Student: The target is a phosphonate transporter from Alphaproteobacteria: MTAEERDALPYGVVGFDADTIVTIYNATEARMSGLDPSTVLGVPFFEAVGQCMNNFMVAQRFEDEAAIDDIIPYVLTLRMRPTKVRLRLLADRDGPHHYILIER

The starting design is an 82-residue minibinder: GPLTPEEVGKVLAKAFEAGGKIDKYEKPLAPNFKTKEQLELFKKFMKELFKLVKPLNEEVKFTEKQLENYFKGVFKETMSEL

In silico complex, binder last:
Amino acid sequence: MTAEERDALPYGVVGFDADTIVTIYNATEARMSGLDPSTVLGVPFFEAVGQCMNNFMVAQRFEDEAAIDDIIPYVLTLRMRPTKVRLRLLADRDGPHHYILIER
Amino acid sequence: GPLTPEEVGKVLAKAFEAGGKIDKYEKPLAPNFKTKEQLELFKKFMKELFKLVKPLNEEVKFTEKQLENYFKGVFKETMSEL
């Protein structure tokens, strides 16, 4: 899927590598979060913009599970704005590519 | 069954008190609000958060440890934003 295709999606896309470094942050997520992608790309996701997901339910699963495709209800709290979402957690069993899809 | 609203509130309070111990500077979070405005902002945030976490807890059925772990991450995020 190209960057243009990701930016057209009605949901946010965050992609990160095995070291949790953000490699993808689509236009939908940037608009919804209020963050410029230039400030997010290249940073450790769970220590920066994803701290409310740095726990047993999200971040730890990406370390513990060889492959993930799971949809969970969640409350994000970035910028002190609690928001009900659905998260789709995706981990590619053949590589280090990880995604969190965020539906508001 | 799922934790009651009172039990969720107790887990929240416990996580709030523990958050400062994760910071190597060991500052307690509650007494470290620098202004009355920061405290009121945090109280408003907590009310909004609790409104959404109650139905989330009913759907997910958190254990106390899962919920404590969730709140610790939330507080770490929030305190970095104040």
């Amino acid at each position: 899927m190209t960057a243009e295709e990701r930016d057209a999606l009605p949901y946010g896309v965050v992609g990160f590598d095995a070291d949790t470094i953000v490699t993808i942050y689509n236009a939908t997520e940037a608009r919804m979060s209020g963050l410029d992608p230039s400030t997010v790309l290249g940073v450790p996701f769970f220590e920066a913009v994803g701290q409310c997901m740095n726990n047993f339910m999200v971040a730890q699963r990406f370390e513990d599970e060889a492959a993930i495709d799971d949809i969970i209800p969640y409350v994000l709290t970035l910028r002190m704005r609690p928001t009900k979402v659905r998260l789709r957690l995706l981990a590619d069993r053949d590589g280090p590519h990880h995604y969190i899809l965020i539906e508001r | 069954g799922p934790l009651t609203p009172e039990e969720v509130g107790k887990v929240l309070a416990k996580a709030f008190e523990a958050g400062g111990k994760i910071d190597k500077y060991e500052k307690p979070l509650a007494p470290n609000f620098k202004t009355k405005e920061q405290l009121e902002l945090f109280k408003k945030f907590m009310k909004e958060l609790f409104k959404l976490v109650k139905p989330l807890n009913e759907e997910v059925k958190f254990t106390e440890k899962q919920l404590e772990n969730y709140f610790k991450g939330v507080f770490k995020e929030t305190m970095s934003e104040l």

Where do they meet?

Tutor: Binder helices 3 and 4 cover the target's strands and loop from Pro73 to Thr83, along with its Gln51, Cys52 and the loop from Asn55 to Met57. All structures and binding effects here are computed, not measured. Each variant edits the best binder so far, called the parent.

Student: Is p.Leu49Trp bad news for binding?

Tutor: Yes, the prediction is far worse. Binder Leu49, in helix 3, rests against target Pro82. Tryptophan also reaches target Val75, Leu76 and Thr77, but binder Leu41 loses target Met80 and binder Phe45 loses target Thr77. The bulky ring may displace its neighbours.

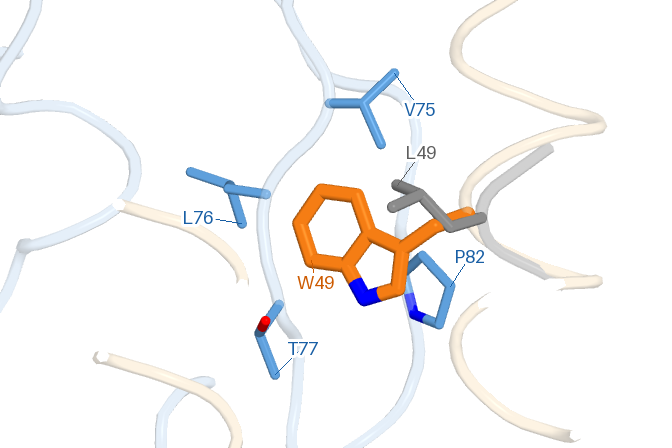
The p.Leu49Trp edit, with the old side chain gray, the new one orange, and target Val75, Leu76, Thr77 and Pro82 blue. Throughout, dashed lines are the polar contacts of just the one model drawn; a bond that most other predictions lack is treated as absent in the text.

Student: Say what p.Phe45Ile does to the interaction.

Tutor: Nothing notable; the modelled interaction holds, and the parent stays. In helix 3, binder Phe45 lies against target Thr77, Met80 and Pro82. Isoleucine keeps the latter two and apparently supplies enough hydrophobic bulk.

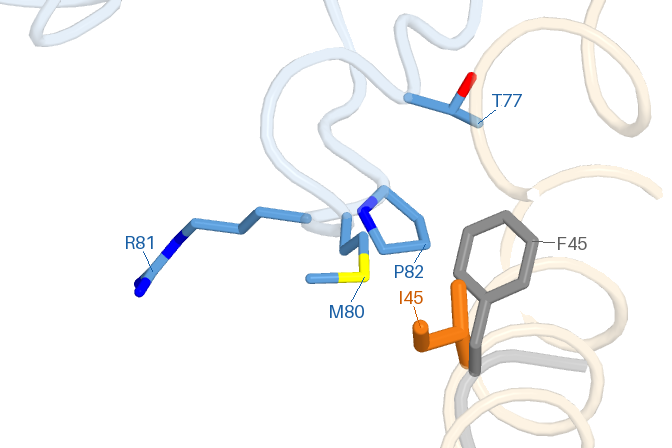
The p.Phe45Ile edit beside target Thr77, Met80, Arg81 and Pro82.

Student: How would binding shift if the binder took on p.Tyr70Pro?

Tutor: It would likely weaken greatly. Binder Tyr70 touches target Met57 and Tyr74 and hydrogen-bonds to the target's Val75 backbone. With proline, the binder cannot be placed reliably. Proline removes the aromatic ring and lacks a backbone amide hydrogen, so it may disrupt helix 4 too.

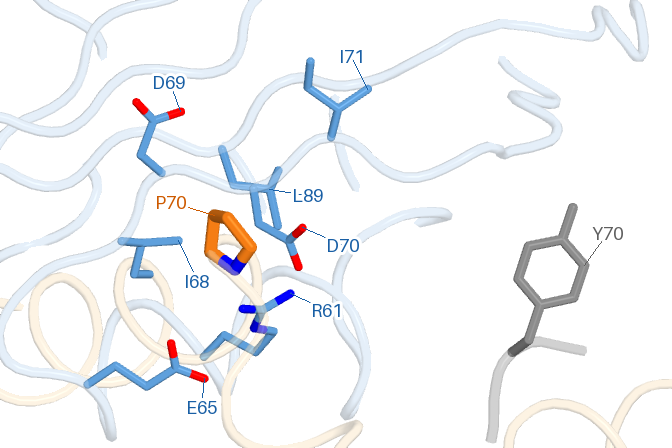
The p.Tyr70Pro variant laid onto the parent's pose, with target residues including Arg61, Glu65 and Ile68.

Student: Is p.Leu41Phe + p.Leu49Gln + p.Glu59Met bad news?

Tutor: Yes, predicted binding is weaker. Along helix 3, binder positions 41 and 59 still touch target Met80 and Pro73, respectively, while binder Gln49 keeps target Pro82 and adds a hydrogen bond to target Thr77. However, binder Asn69 loses its bond to the target's Phe56 backbone. A polar amide may suit position 49 poorly, but no edit is isolated.

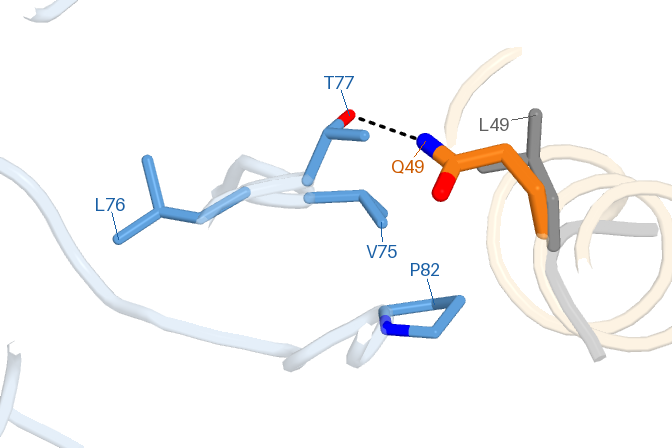
The p.Leu49Gln edit beside target Val75, Leu76, Thr77 and Pro82.

Student: Say what p.Phe42Leu does to the interaction.

Tutor: It tightens the predicted interaction, and this variant becomes the parent. Binder Phe42, in helix 3, only grazes target Met80, and leucine makes no lasting target contact, so the contacts do not explain the gain.

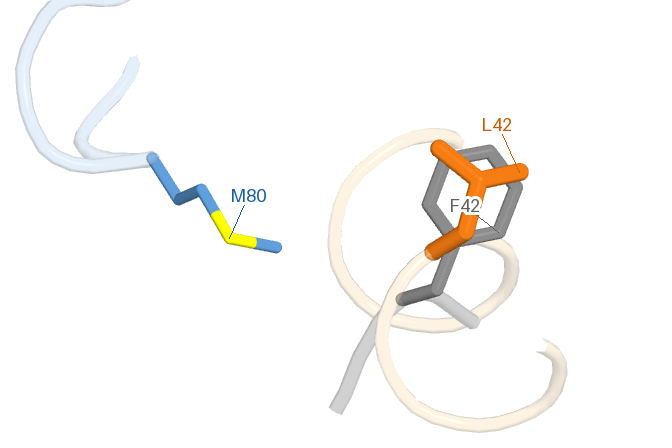
The p.Phe42Leu edit with target Met80.

Student: How would binding shift with p.Glu77Gln?

Tutor: It would probably not shift, so the parent stays. Binder Glu77, in helix 4, hydrogen-bonds to target Thr77 and the backbone of target Cys52 and Leu78. Glutamine trades the Leu78 bond for backbone bonds to target Ala48 and Val49. Its amide can donate as well as accept, perhaps allowing an equivalent network.

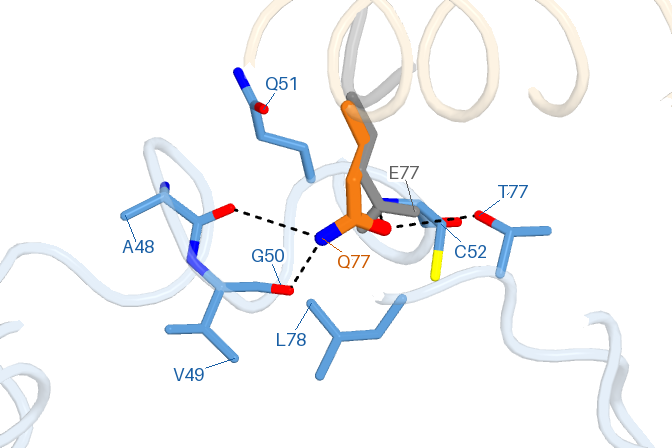
The p.Glu77Gln edit among target Ala48, Val49, Cys52, Thr77 and Leu78.

Student: Is p.Phe45Val bad news for binding?

Tutor: Yes, a large loss is predicted. Binder Val45 keeps target Met80 and Pro82 and loses target Thr77. Isoleucine does the same without penalty, so that lost contact cannot be the whole reason. Valine may simply be too small to fill the space.

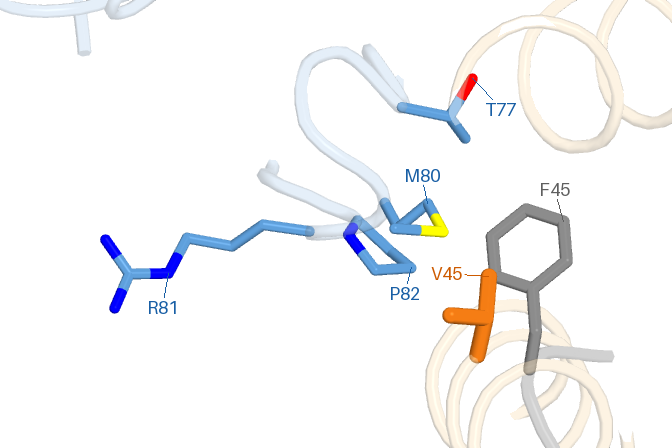
The p.Phe45Val edit beside target Thr77, Met80, Arg81 and Pro82.

Student: Say what p.Pro55Glu + p.Phe62Met + p.Glu77Gln does.

Tutor: It tightens the modelled interaction, and all three edits enter the parent. In helix 3, binder Pro55 has no stable target contact, whereas Glu55 forms a salt bridge with target Lys84. The binder's loop residue 62 moves from target Met57 to Phe56. Binder Gln77 bonds to the backbone of target Val49, Gln51 and Cys52, and to that Gln51's side chain. Since p.Glu77Gln alone is neutral, the gain probably involves the other edits or the combination.

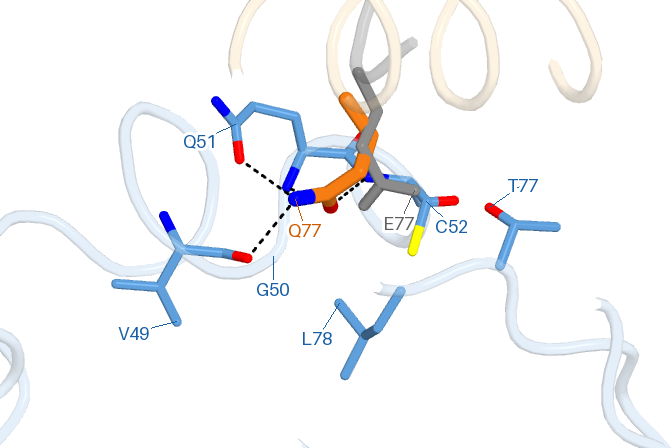
The p.Glu77Gln edit among target Val49, Gln51, Cys52, Thr77 and Leu78.

Student: How would binding shift with p.Gln66Met?

Tutor: It is expected to stay level, and the edit is not kept. Binder residue 66, in helix 4, switches from target Phe56 to Met57 while binder Met62 does the reverse, so both target residues remain covered. A new salt bridge between binder Glu59 and target Arg86 brings no evident benefit.

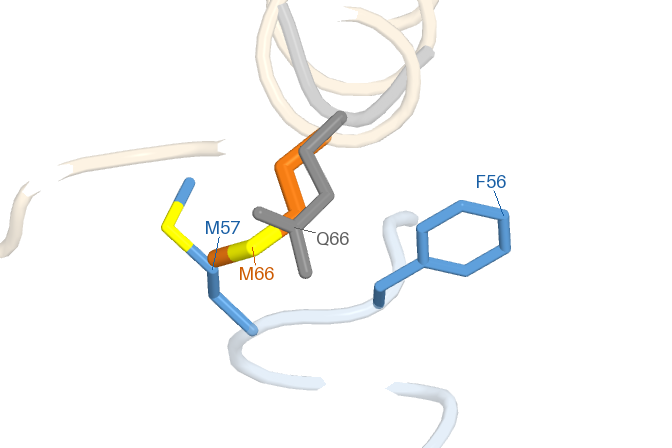
The p.Gln66Met edit beside target Phe56 and Met57.

Student: Is p.Lys76Leu bad news?

Tutor: No, the prediction is neither good nor bad, and the parent stays. Either side chain at this helix 4 position only brushes target Gln51, which may be why its charge matters little.

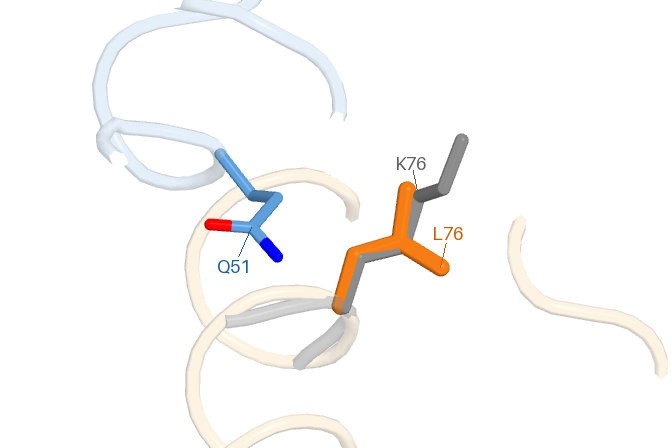
The p.Lys76Leu edit with target Gln51.

Student: Say what p.Glu55Met + p.Lys76His + p.Gln77Asn does.

Tutor: It loosens the predicted interaction greatly. Uncharged binder Met55 loses the salt bridge to target Lys84. Binder Asn77, one carbon shorter than glutamine, loses the hydrogen bonds to target Val49, Gln51 and Cys52. Binder His76 remains peripheral. Those two losses are plausible causes, though their shares cannot be separated.

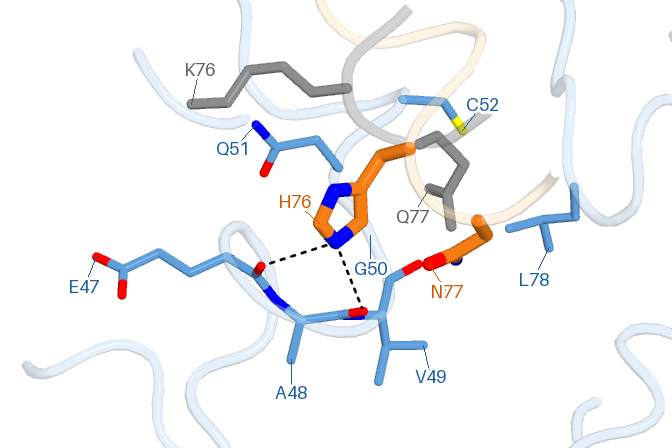
The p.Gln77Asn and p.Lys76His edits near target Val49, Gln51, Cys52 and Leu78.

Student: How would binding shift with p.Leu56Arg + p.Glu59Asp + p.Val74Phe?

Tutor: It would likely weaken sharply. In helix 3, binder Arg56 keeps leucine's contacts with target Pro73, Tyr74 and Val75 and adds backbone hydrogen bonds, while the shorter binder Asp59 lets go of target Pro73. In helix 4, binder Phe74 reaches beyond target Thr77 to Cys52 and Val75. Charge on a hydrophobic patch or crowding by the ring could outweigh the added contacts.

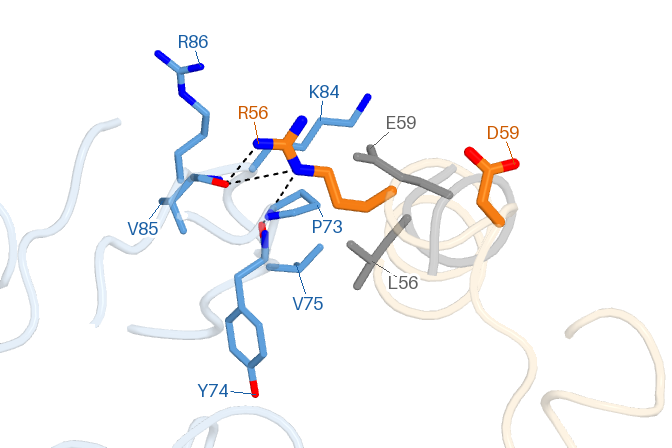
The p.Leu56Arg and p.Glu59Asp edits beside target Pro73 to Val75 and Lys84 to Arg86.

Student: Is p.Tyr70Phe bad news for binding?

Tutor: No, predicted binding is about the same, and the parent keeps tyrosine. Binder Phe70 still leans on target Tyr74 but, lacking the hydroxyl, loses the bond to the target's Val75 backbone. That bond seems dispensable, suggesting that proline's penalty comes from the missing ring or a disturbed helix.

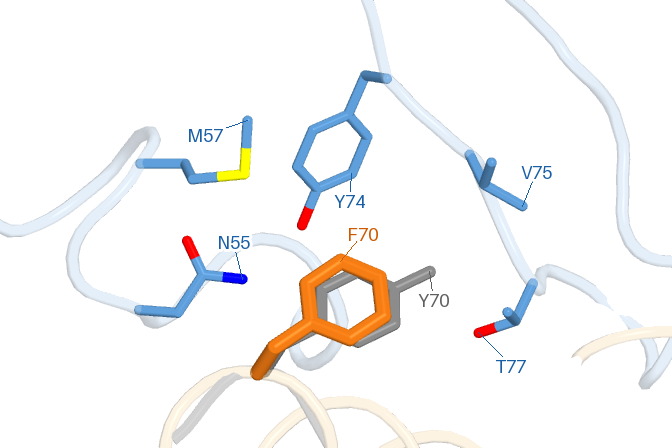
The p.Tyr70Phe edit beside target Met57, Tyr74 and Val75.

Student: Say what p.Phe45Arg + p.Gln66Phe + p.Gln77Trp does.

Tutor: It loosens the computed interaction severely, leaving no trustworthy placement from which to read new contacts. Arginine brings charge where binder Phe45 meets target Met80 and Pro82, and tryptophan cannot reproduce the amide bonding of binder Gln77. Either could hurt, as could the bulkier binder residue 66 beside target Phe56.

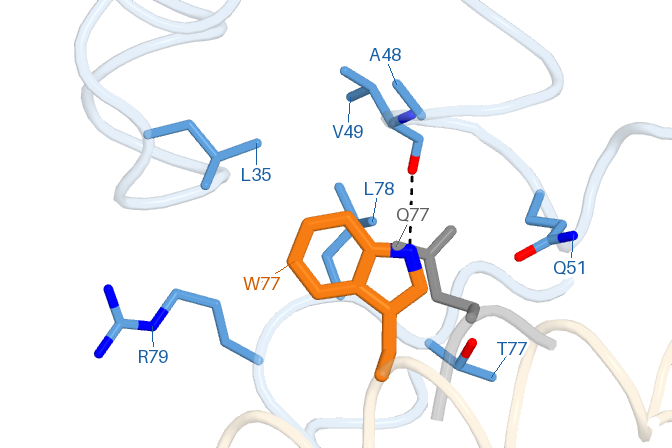
The p.Gln77Trp edit with target Val49, Gln51, Thr77 and Leu78.

Student: How would binding shift with p.Glu81Arg?

Tutor: It would probably not shift, and the parent stays. Binder Glu81, at the end of helix 4, bonds to the target's Arg79 backbone. Arginine instead bonds to the backbone of target Ser33 and Leu78 and touches target Leu35. Repulsion from nearby target Arg79 may offset those gains.

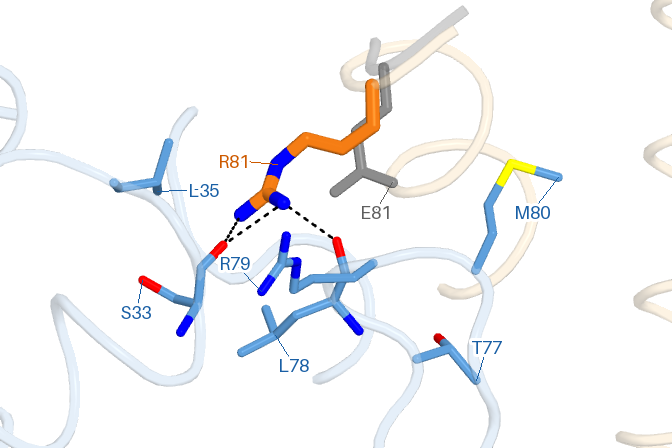
The p.Glu81Arg edit among target Ser33, Leu35, Leu78 and Arg79.

Student: Is p.Gln66Asn bad news?

Tutor: No, it is predicted to be neutral and is not carried forward. The binder's shorter amide still reaches target Phe56. Together with the methionine variant, this suggests a tolerant position.

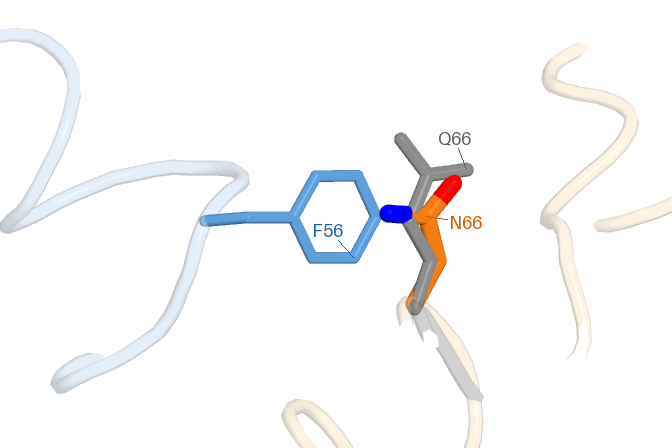
The p.Gln66Asn edit beside target Phe56.

Student: Say what p.Asn69His + p.Val74Asn + p.Glu81Trp does.

Tutor: It loosens the modelled interaction greatly. Along helix 4, binder His69 keeps the backbone bond to target Phe56 but no longer nestles against that residue. Binder Asn74 adds a hydrogen bond to target Thr77, and binder Trp81 trades its backbone bond for contact with target Leu35, Arg79 and Met80. Burying a polar group in place of valine may be costly, but any of the three could contribute.

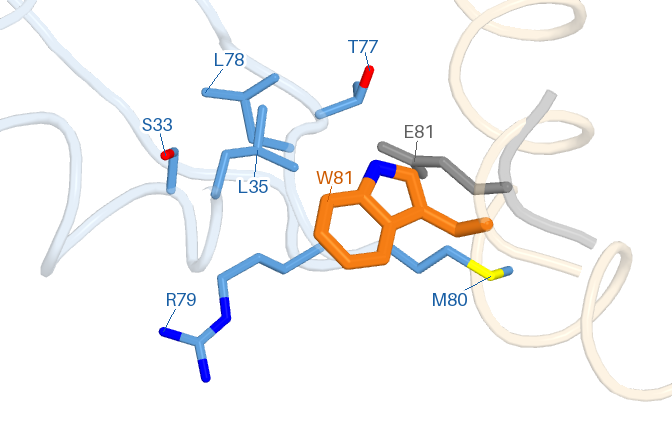
The p.Glu81Trp edit among target Leu35, Arg79 and Met80.

Student: How would binding shift with p.Leu52Ala?

Tutor: It is expected to hold, and the parent stays. Binder Leu52, in helix 3, touches target Val75, Pro82, Thr83 and Lys84, while alanine keeps only Val75. Binder Glu48 picks up target Pro82, perhaps compensating, but the contacts do not fully explain this tolerance.

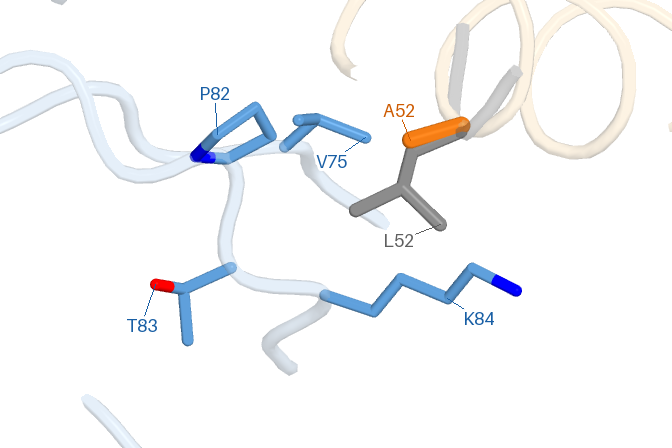
The p.Leu52Ala edit beside target Val75, Pro82, Thr83 and Lys84.

Student: Where does that leave the parent?

Tutor: It carries p.Phe42Leu + p.Pro55Glu + p.Phe62Met + p.Glu77Gln and is the best design overall, with a confidently modelled interface and far better predicted binding than the start. Its sequence is: GPLTPEEVGKVLAKAFEAGGKIDKYEKPLAPNFKTKEQLELLKKFMKELFKLVKELNEEVKMTEKQLENYFKGVFKQTMSEL

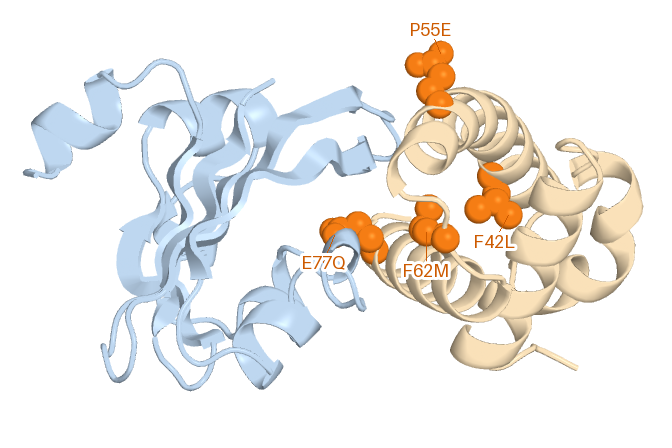
The whole final complex, with the target pale blue, the binder pale orange and side chains that differ from the start as orange spheres.

Student: What does this target want from a binder?

Tutor: The predictions favor a hydrophobic face flanked by polar contacts. On binder helix 3, Leu41, Phe45 and Leu49 cover the target's Thr77, Met80 and Pro82, and binder Leu56 covers target Pro73 to Val75. Position 45 suits phenylalanine or isoleucine, and 42 does better with leucine than phenylalanine. On helix 4, position 70 suits tyrosine or phenylalanine against target Tyr74.

The favored combination also places binder Glu55 by target Lys84, binder Met62 on target Phe56, and a long hydrogen-bonding side chain at binder position 77 by the target backbone around Cys52. Binder positions 52, 66, 76 and 81 tolerate the single edits tried.

The predictions argue against valine at binder position 45, tryptophan at 49 and proline at 70. Less certainly, since the edits come in groups, they disfavor arginine at 45 or 56, glutamine at 49, phenylalanine or asparagine at 74, and asparagine or tryptophan at 77. A side chain that fits its surroundings appears to matter more than one that adds contacts.